Designing a minibinder for a Sukkupivirus WGR domain-containing protein

The target is a WGR domain-containing protein from Sukkupivirus, possibly one domain of it. Its site spans a helix, strands and loops, mixing many charged side chains with aromatic and aliphatic ones.

Target sequence: MKDSTYLDAKIGDELIVVERRRDYDAEMKRRRENEGSGRHFSHERLFKNVQHTAVVTKVGTKYVYATEQDKYFVELKIAKDTGWAINTRLGDGTGKRAFTPASYEAHQRRQRALEIVNEVVRKGSGYSWPEKLTTEALEDIARILSNEESRL

Starting minibinder, 63 residues: MRFDFDVTPELLAEAASLSPDEVDRLFDSPDAPGYDIFYRFYKQTGSDDEDNFRALWLEARNR

Predicted starting complex, target first:
């Protein structure tokens, strides 16, 4: 079953392209904050997402081709099933990912839901909150999880 | 080499002081030697592009 991230696009569509870049402002801010603490810190690289626009120029069976609308007019080869521009993805998870407006909204809904689920799992390992749920809530959660496990 | 970004003469002088090894490593960590020099370039020019900074560095060394 195709995920909500499937890129259903046609020639002429404007895609939202999200690029993961270094966030030098955040890095310097954190370093300055930590220098004021008197403790020794080693600072990691920080990243941000930057949005661009690309216009679809060609639609193939597995790929969509879109040209970025900046002064460089870079052509992206984008996998329909994931939205990743395969000619820009690096091994560390950086790169460019394309969305239609509809698939971007779906992606954001998924990310918000994942954040909630992950936070609940993190809290649950040291807390008794699952035991405080109603029987009906527990049964609903168990049914959802069992159904998803069968599908995997 | 033509360099299109306006930077202060002080920044050019500081960039010229960087060794090739320092330039090769300055993007690895916010703690790397030379990071502050790049950060000032970034703030003066608005460019976060490593290649633009390398162009500055090469021009500064050739003066």

All structures and binding effects here are computed predictions, not experimental findings.

At the start, binder helix 3 lays Tyr35, Phe38, Tyr39 and Tyr42 against target Tyr24. Binder Pro30 and Asp31 meet the loop around target His43, while binder Asp36, Lys43 and Asp48 form salt bridges with target Arg31, Asp25 and Arg21, respectively.

Does the combination F5D, F38K and L56F weaken or strengthen binding to the target?

Prediction: It strengthens binding. Binder Lys38 preserves the packing against target Tyr24 and adds a hydrogen bond to it, despite lying near the target's positive Arg22. Binder positions 5 and 56 make no lasting contact before or after. Elsewhere, binder Phe3 and Asp6 engage target Tyr72, and Asp6 pairs with target Lys71. The wider interface may explain the gain, though no single change can be credited. All three carry forward.

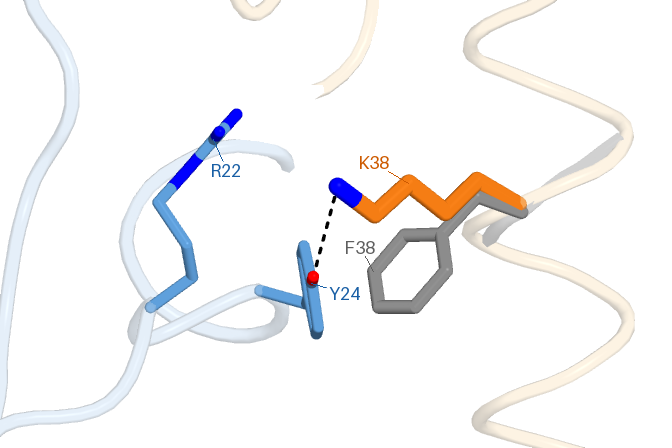
F38K beside target Arg22 and Tyr24, with the old binder overlaid on the new pose, the old side chain gray, the new one orange and target residues blue. Only one of the repeated predictions is pictured each time, with dashes for its possible hydrogen bonds; only those that persist from model to model count as bonds in the text.

What do K38F, Y39F and K43E do to the affinity of the best design so far?

Prediction: They lower it. All three sit in binder helix 3. Phe38 cannot hydrogen-bond to target Tyr24, and Phe39 leaves that ring while staying against target Met28. Glu43 reverses a charge and loses the salt bridge to target Asp25, suggesting that this helix needs polar partners as well as packing.

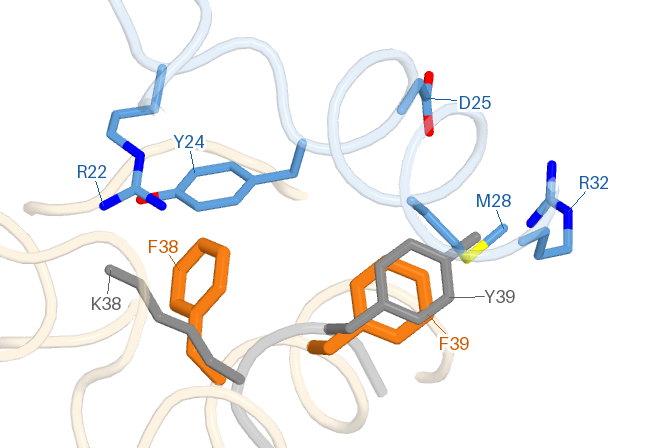
Y39F and K38F with target Arg22, Tyr24, Asp25 and Met28.

What is the expected affinity change for the R2M, F3V and Y39D mutant?

Prediction: A large decrease. The binder has no reliable placement, so its new contacts are unknown. Previously, binder Arg2 grazed target Tyr72, Phe3 rested against it, and Tyr39 covered target Tyr24 and Met28. A short, charged aspartate probably suits that last patch poorly.

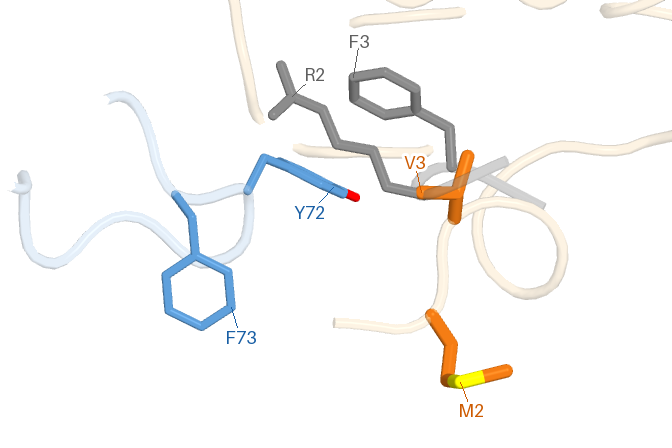
R2M and F3V overlaid on the earlier pose, near target Tyr72 and Phe73.

Is there any binding benefit from F27L, A55L and R61K?

Prediction: Yes, a benefit is expected. In binder helix 4, Leu55 reaches target Arg89 and Leu90, where alanine had no stable contact. Binder Asp51 and Arg54 also settle against Leu90, and Arg54 pairs with target Asp92. In helix 2, Leu27 gives up phenylalanine's packing against target Arg89 but retains its backbone hydrogen bonds. Binder position 61 stays out of contact. The new hydrophobic packing plausibly helps, and all three changes join the best design so far.

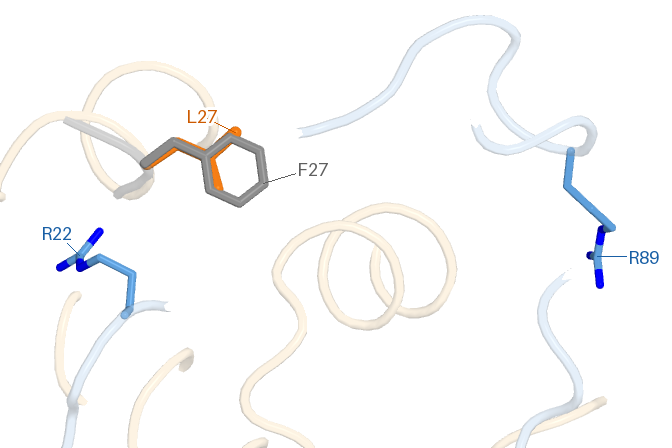
F27L with target Arg22 and Arg89.

What is the net effect on binding when the best design so far takes on F3W, D48W and N52F?

Prediction: A large net loss. Binder Trp3 and Phe52 maintain contact with target Tyr72, and Phe52 adds target Val74. In the loop before helix 4, however, Trp48 forfeits aspartate's salt bridges to target Arg21 and Lys48. Aromatic bulk seems a poor exchange for that charge pairing.

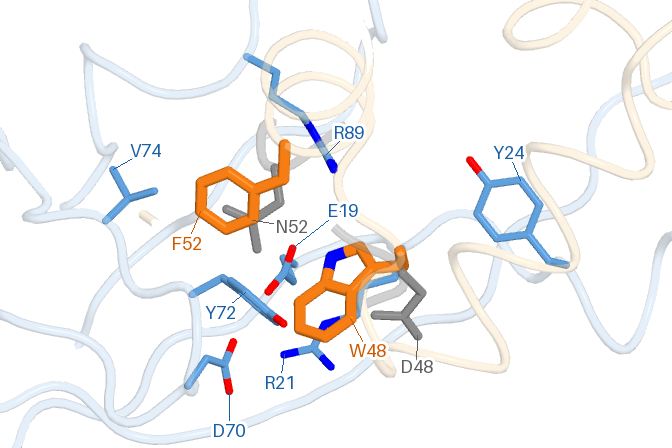
D48W and N52F with target Arg21, Tyr24, Tyr72 and Val74.

Do Y42I, D48I and E59Y weaken or strengthen binding?

Prediction: They weaken it greatly, and no dependable pose emerges. Binder Tyr42 had hydrogen-bonded to target Asp25, Asp48 had paired with target Arg21 and Lys48, and Glu59 with target Arg89. Isoleucine has no hydroxyl and none of the replacements is charged, so several polar anchors probably disappear together.

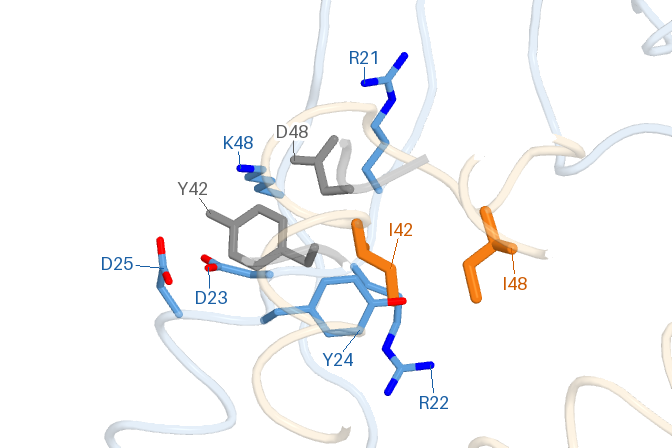
D48I and Y42I overlaid on the earlier pose, near target Arg21, Tyr24, Asp25 and Lys48.

What do D36Y, Y39K and E59Y do to affinity for the target?

Prediction: They lower it sharply, leaving the binder's position uncertain. The new tyrosines remove acids that paired with target Arg31 and Arg89. Binder Lys39 puts a charge where a ring lay against target Tyr24 and Met28. Making the binder more positive likely works against it at this arginine-rich site.

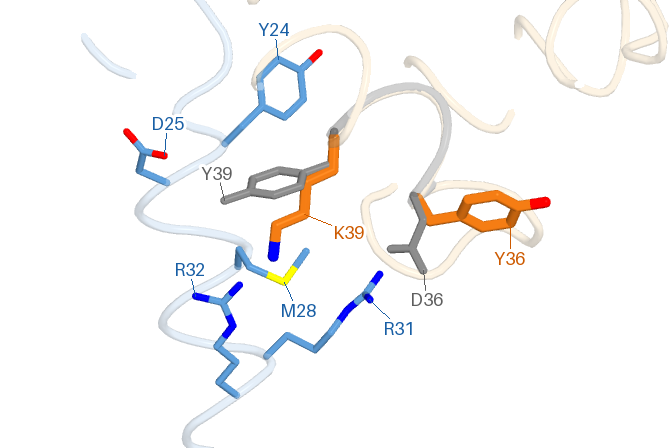
Y39K and D36Y overlaid on the earlier pose, near target Tyr24, Met28 and Arg31.

What affinity change is expected for the L12I, K38F and L55A mutant?

Prediction: A large decrease. Binder Phe38 still touches target Tyr24 but lacks lysine's hydrogen bond. Ala55 no longer reaches target Arg89 and Leu90, and binder Asp51 and Arg54 also leave Leu90. Position 12, in helix 1, has no lasting contact either way. The result suggests that binder Lys38, Leu55 or both contribute.

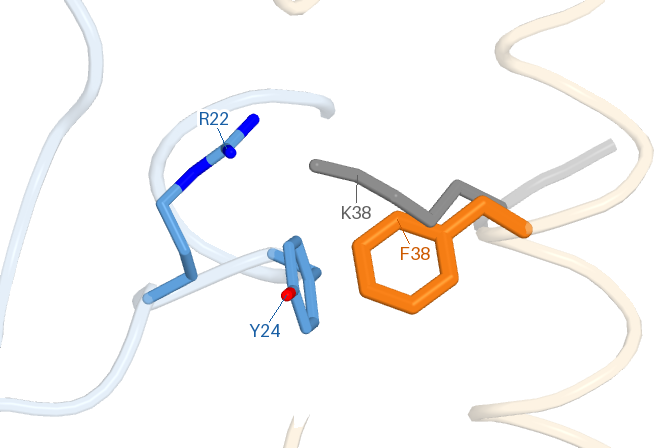
K38F with target Arg22 and Tyr24.

Does binding benefit from D31S, Y42S and D48E?

Prediction: No, they are a serious liability. Binder Ser31 loses aspartate's hydrogen bonds to target His43, and neighboring Pro30 lifts off the same target loop. Ser42 appears too small to reach target Tyr24 and Asp25. The longer Glu48 holds target Lys48 but loses target Arg21 and approaches the target's negative Asp25.

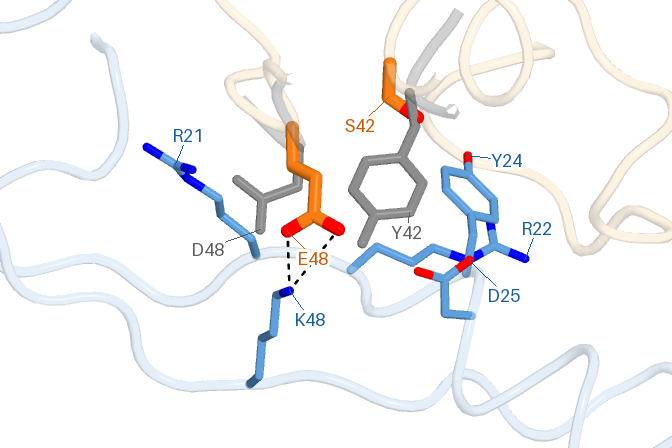
D48E and Y42S with target Arg21, Tyr24, Asp25 and Lys48.

What is the net effect on binding of adding D49E, N52S and L58E to the best design so far?

Prediction: A large net loss. Binder Glu49 preserves the salt bridges to target Arg21 and Lys96. In helix 4, Ser52 loses asparagine's contact with target Tyr72, and Glu58 loses a glancing touch on target Leu90. These modest differences do not readily explain so large a drop, though binder Asp36 also loses its bridge to target Arg31.

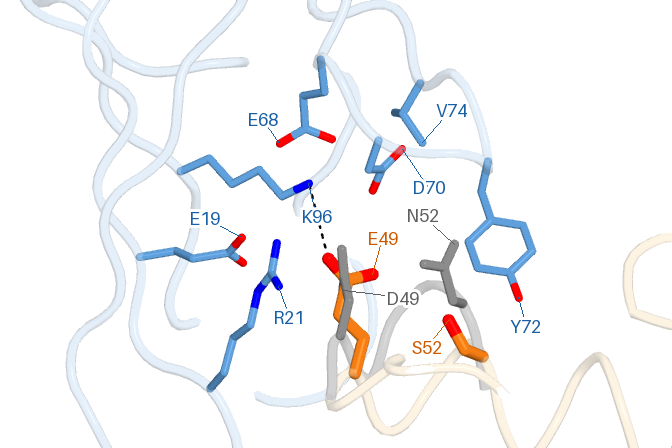
D49E and N52S with target Glu19, Arg21, Tyr72 and Lys96.

Is binding weaker or stronger with K38W, D48W and E50D?

Prediction: Much weaker, with no trustworthy pose. Binder Lys38 and Glu50 had both hydrogen-bonded to target Tyr24, while Asp48 paired with target Arg21 and Lys48, and Glu50 with target Arg22. Two tryptophans may crowd this polar cluster, and the shorter Asp50 may not reach its partners.

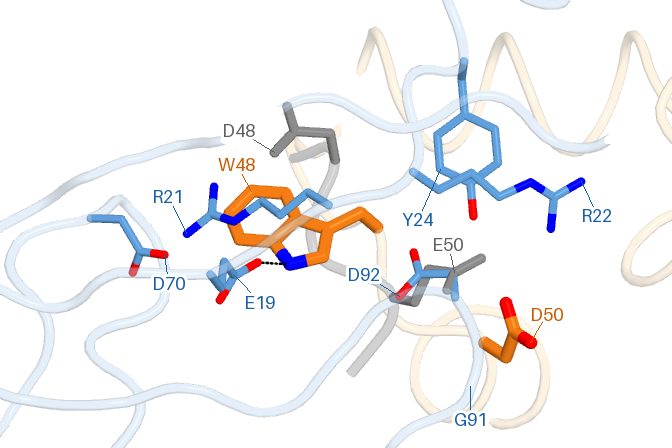
D48W and E50D with target Arg21, Arg22 and Tyr24.

What happens to affinity with L27F, N52E and R54I?

Prediction: It falls steeply. Binder Phe27 retains the backbone hydrogen bond to target Arg45 but not that to target Arg22. Glu52 trades packing against target Tyr72 for a salt bridge to target Lys71, which binder Asp6 loses, so the acids may compete. Ile54 gives up arginine's contacts with target Leu90 and Asp92.

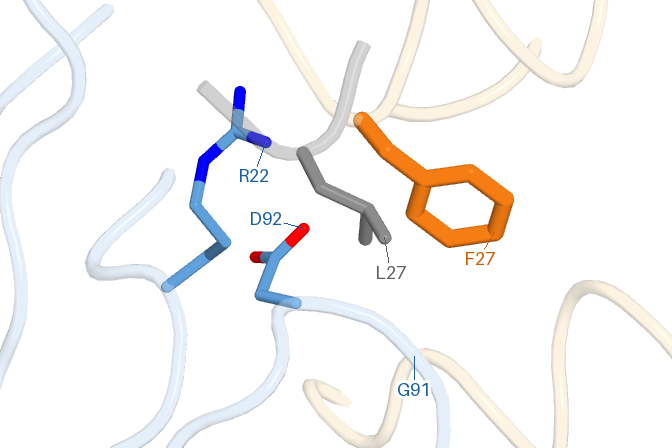
L27F with target Arg22, Gly91 and Asp92.

What is the expected affinity change for the P30F, Y42Q and D49V mutant?

Prediction: A large decrease, and the binder cannot be placed with confidence. Binder Pro30 had fitted against target His43, Glu44 and Arg45, where phenylalanine may be too bulky. Gln42 removes a ring that lay against target Tyr24, and Val49 removes the charge that paired with target Arg21 and Lys96.

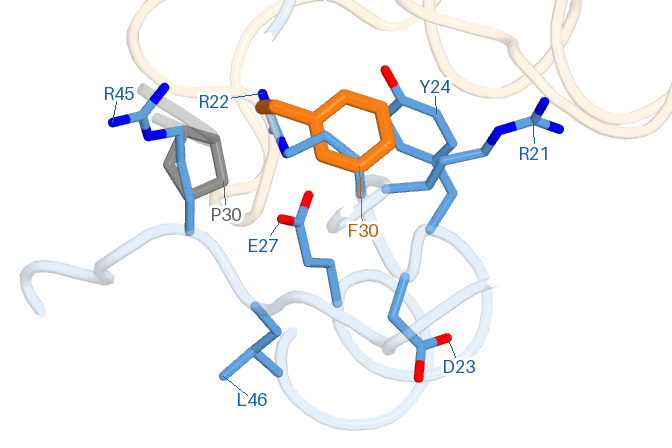
P30F overlaid on the earlier pose, near target Arg22, Glu27 and Arg45.

Is there any binding benefit from R2W, P30S and E50A?

Prediction: None. They are a major liability, and the binder shifts on the target. Trp2 loses arginine's hold on target Tyr72, and Ser30 retains only target Arg45 among proline's partners. Ala50 cannot replace glutamate's bonds to target Arg22 and Tyr24. New backbone hydrogen bonds form but apparently do not compensate.

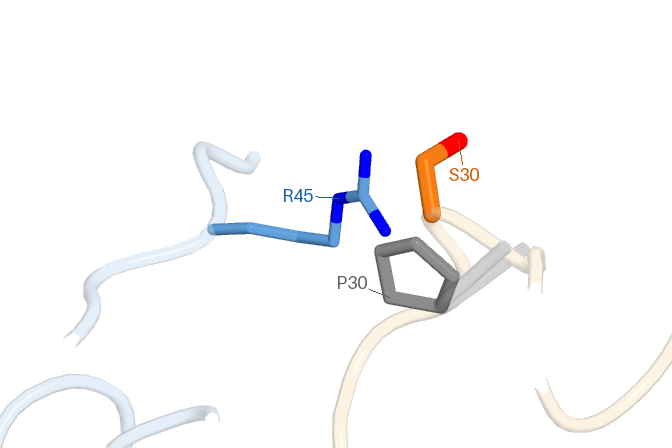
P30S beside target Arg45, with the old binder overlaid on the new pose.

What is the net effect on binding when the best design so far receives D6E, K38F and E50I?

Prediction: A net loss. Binder Glu6 reproduces aspartate's contacts with target Lys71 and Tyr72. Phe38 and Ile50 both drop hydrogen bonds to target Tyr24, and Ile50 also loses the salt bridge to target Arg22. These two nonpolar replacements are the likelier cause.

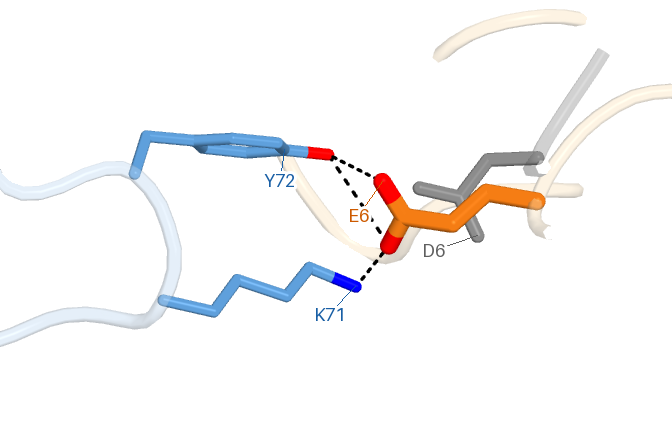
D6E with target Lys71 and Tyr72.

Do R2I, F3I and D48E weaken or strengthen binding?

Prediction: They weaken it. In the binder's opening loop, Ile2 still touches target Tyr72 but loses the hydrogen bond to its backbone, while Ile3 loses contact. Binder Glu48 again pairs with target Lys48 without bridging to target Arg21, and here lies near the target's negative Asp23. The acid's length seems to matter.

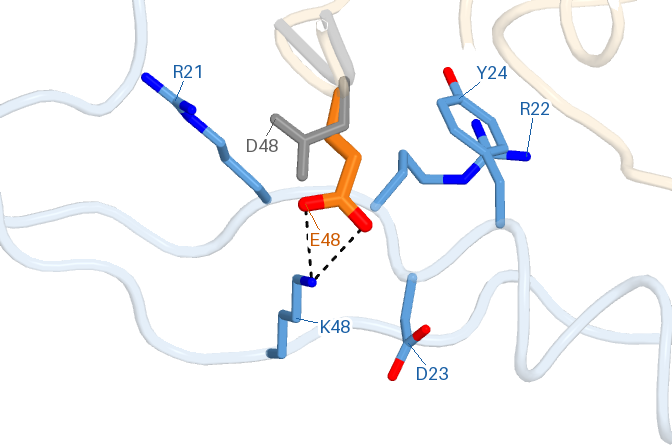
D48E with target Arg21, Asp23, Tyr24 and Lys48.

What do K38I, D51Y and L58Y do to affinity for the target?

Prediction: They lower it greatly. Binder Ile38 rests against target Tyr24 without lysine's hydrogen bond. Tyr51 removes a like-charge encounter with target Asp92 but also loses packing against target Leu90, and neither new tyrosine finds a stable partner. Binder Asp36 and Asp49 lose bridges to target Arg31 and Arg21, suggesting a wider disturbance.

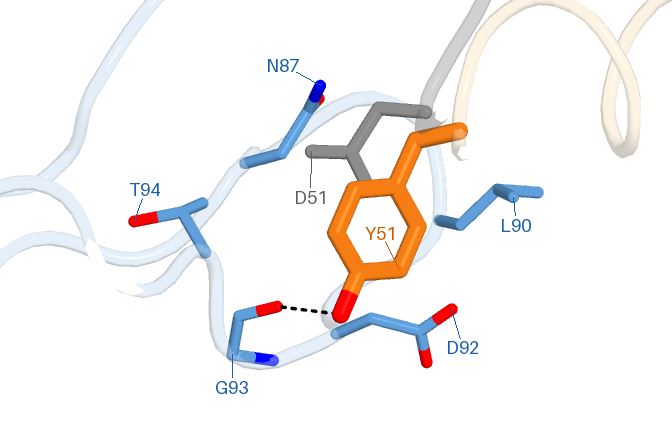
D51Y with target Asn87, Leu90 and Asp92.

What affinity change is expected for the Y35R, T45V and L55V mutant?

Prediction: A large decrease, with no convincing bound arrangement. Binder Tyr35 had nestled among target Tyr24, Glu27, Met28 and Arg31, hydrogen-bonding to Glu27. Arginine lacks the ring and may be repelled by target Arg31. Val45 removes a hydroxyl beside target Tyr72, and Val55 may fall short of target Arg89 and Leu90.

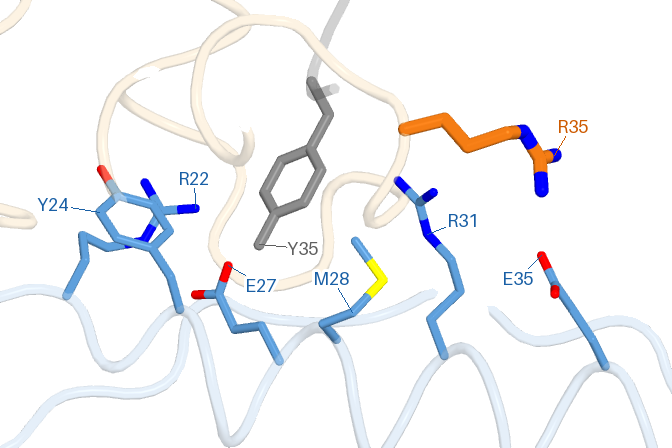
Y35R overlaid on the earlier pose, near target Tyr24, Glu27, Met28 and Arg31.

The best design overall is the fourth mutant, which carries F5D, F27L, F38K, A55L, L56F and R61K. It is predicted to bind far better than the starting design, and its interface is modelled with confidence.

Final sequence: MRFDDDVTPELLAEAASLSPDEVDRLLDSPDAPGYDIKYRFYKQTGSDDEDNFRLFWLEAKNR

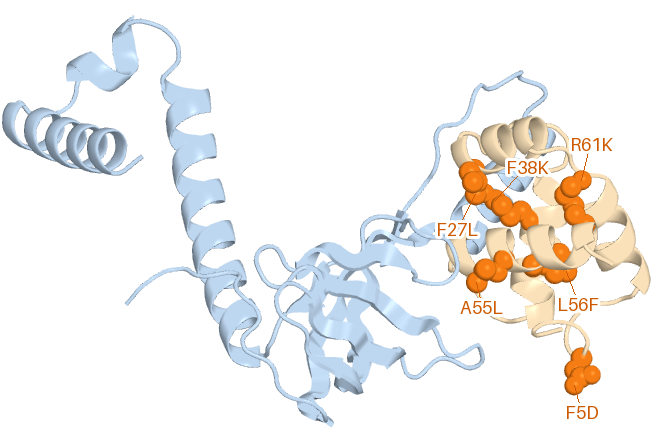
The final complex, with the target pale blue, the binder pale orange and side chains that differ from the start as orange spheres.

Because every mutant combines changes, the preferences of single positions remain inferences. The predictions favor an aromatic face on binder helix 3, with Tyr35, Tyr39 and Tyr42 around target Tyr24, Asp25 and Met28, and with binder Lys38 and Glu50 hydrogen-bonding to target Tyr24. They favor acids at binder positions 36, 48, 49, 50 and 59 opposite the target's arginines and lysines, particularly the short aspartate at 48, and binder Lys43 and Arg54 opposite target Asp25 and Asp92.

At the edges, the predictions favor binder Leu55 against target Arg89 and Leu90, binder Pro30 and Asp31 at the target's His43 loop, and binder Arg2, Phe3, Asn52 and an acid at position 6 around target Tyr72. They argue against exchanging paired acids for hydrophobic or aromatic residues, replacing the central tyrosines with small or charged ones, and shortening the side chains that reach the target's loops.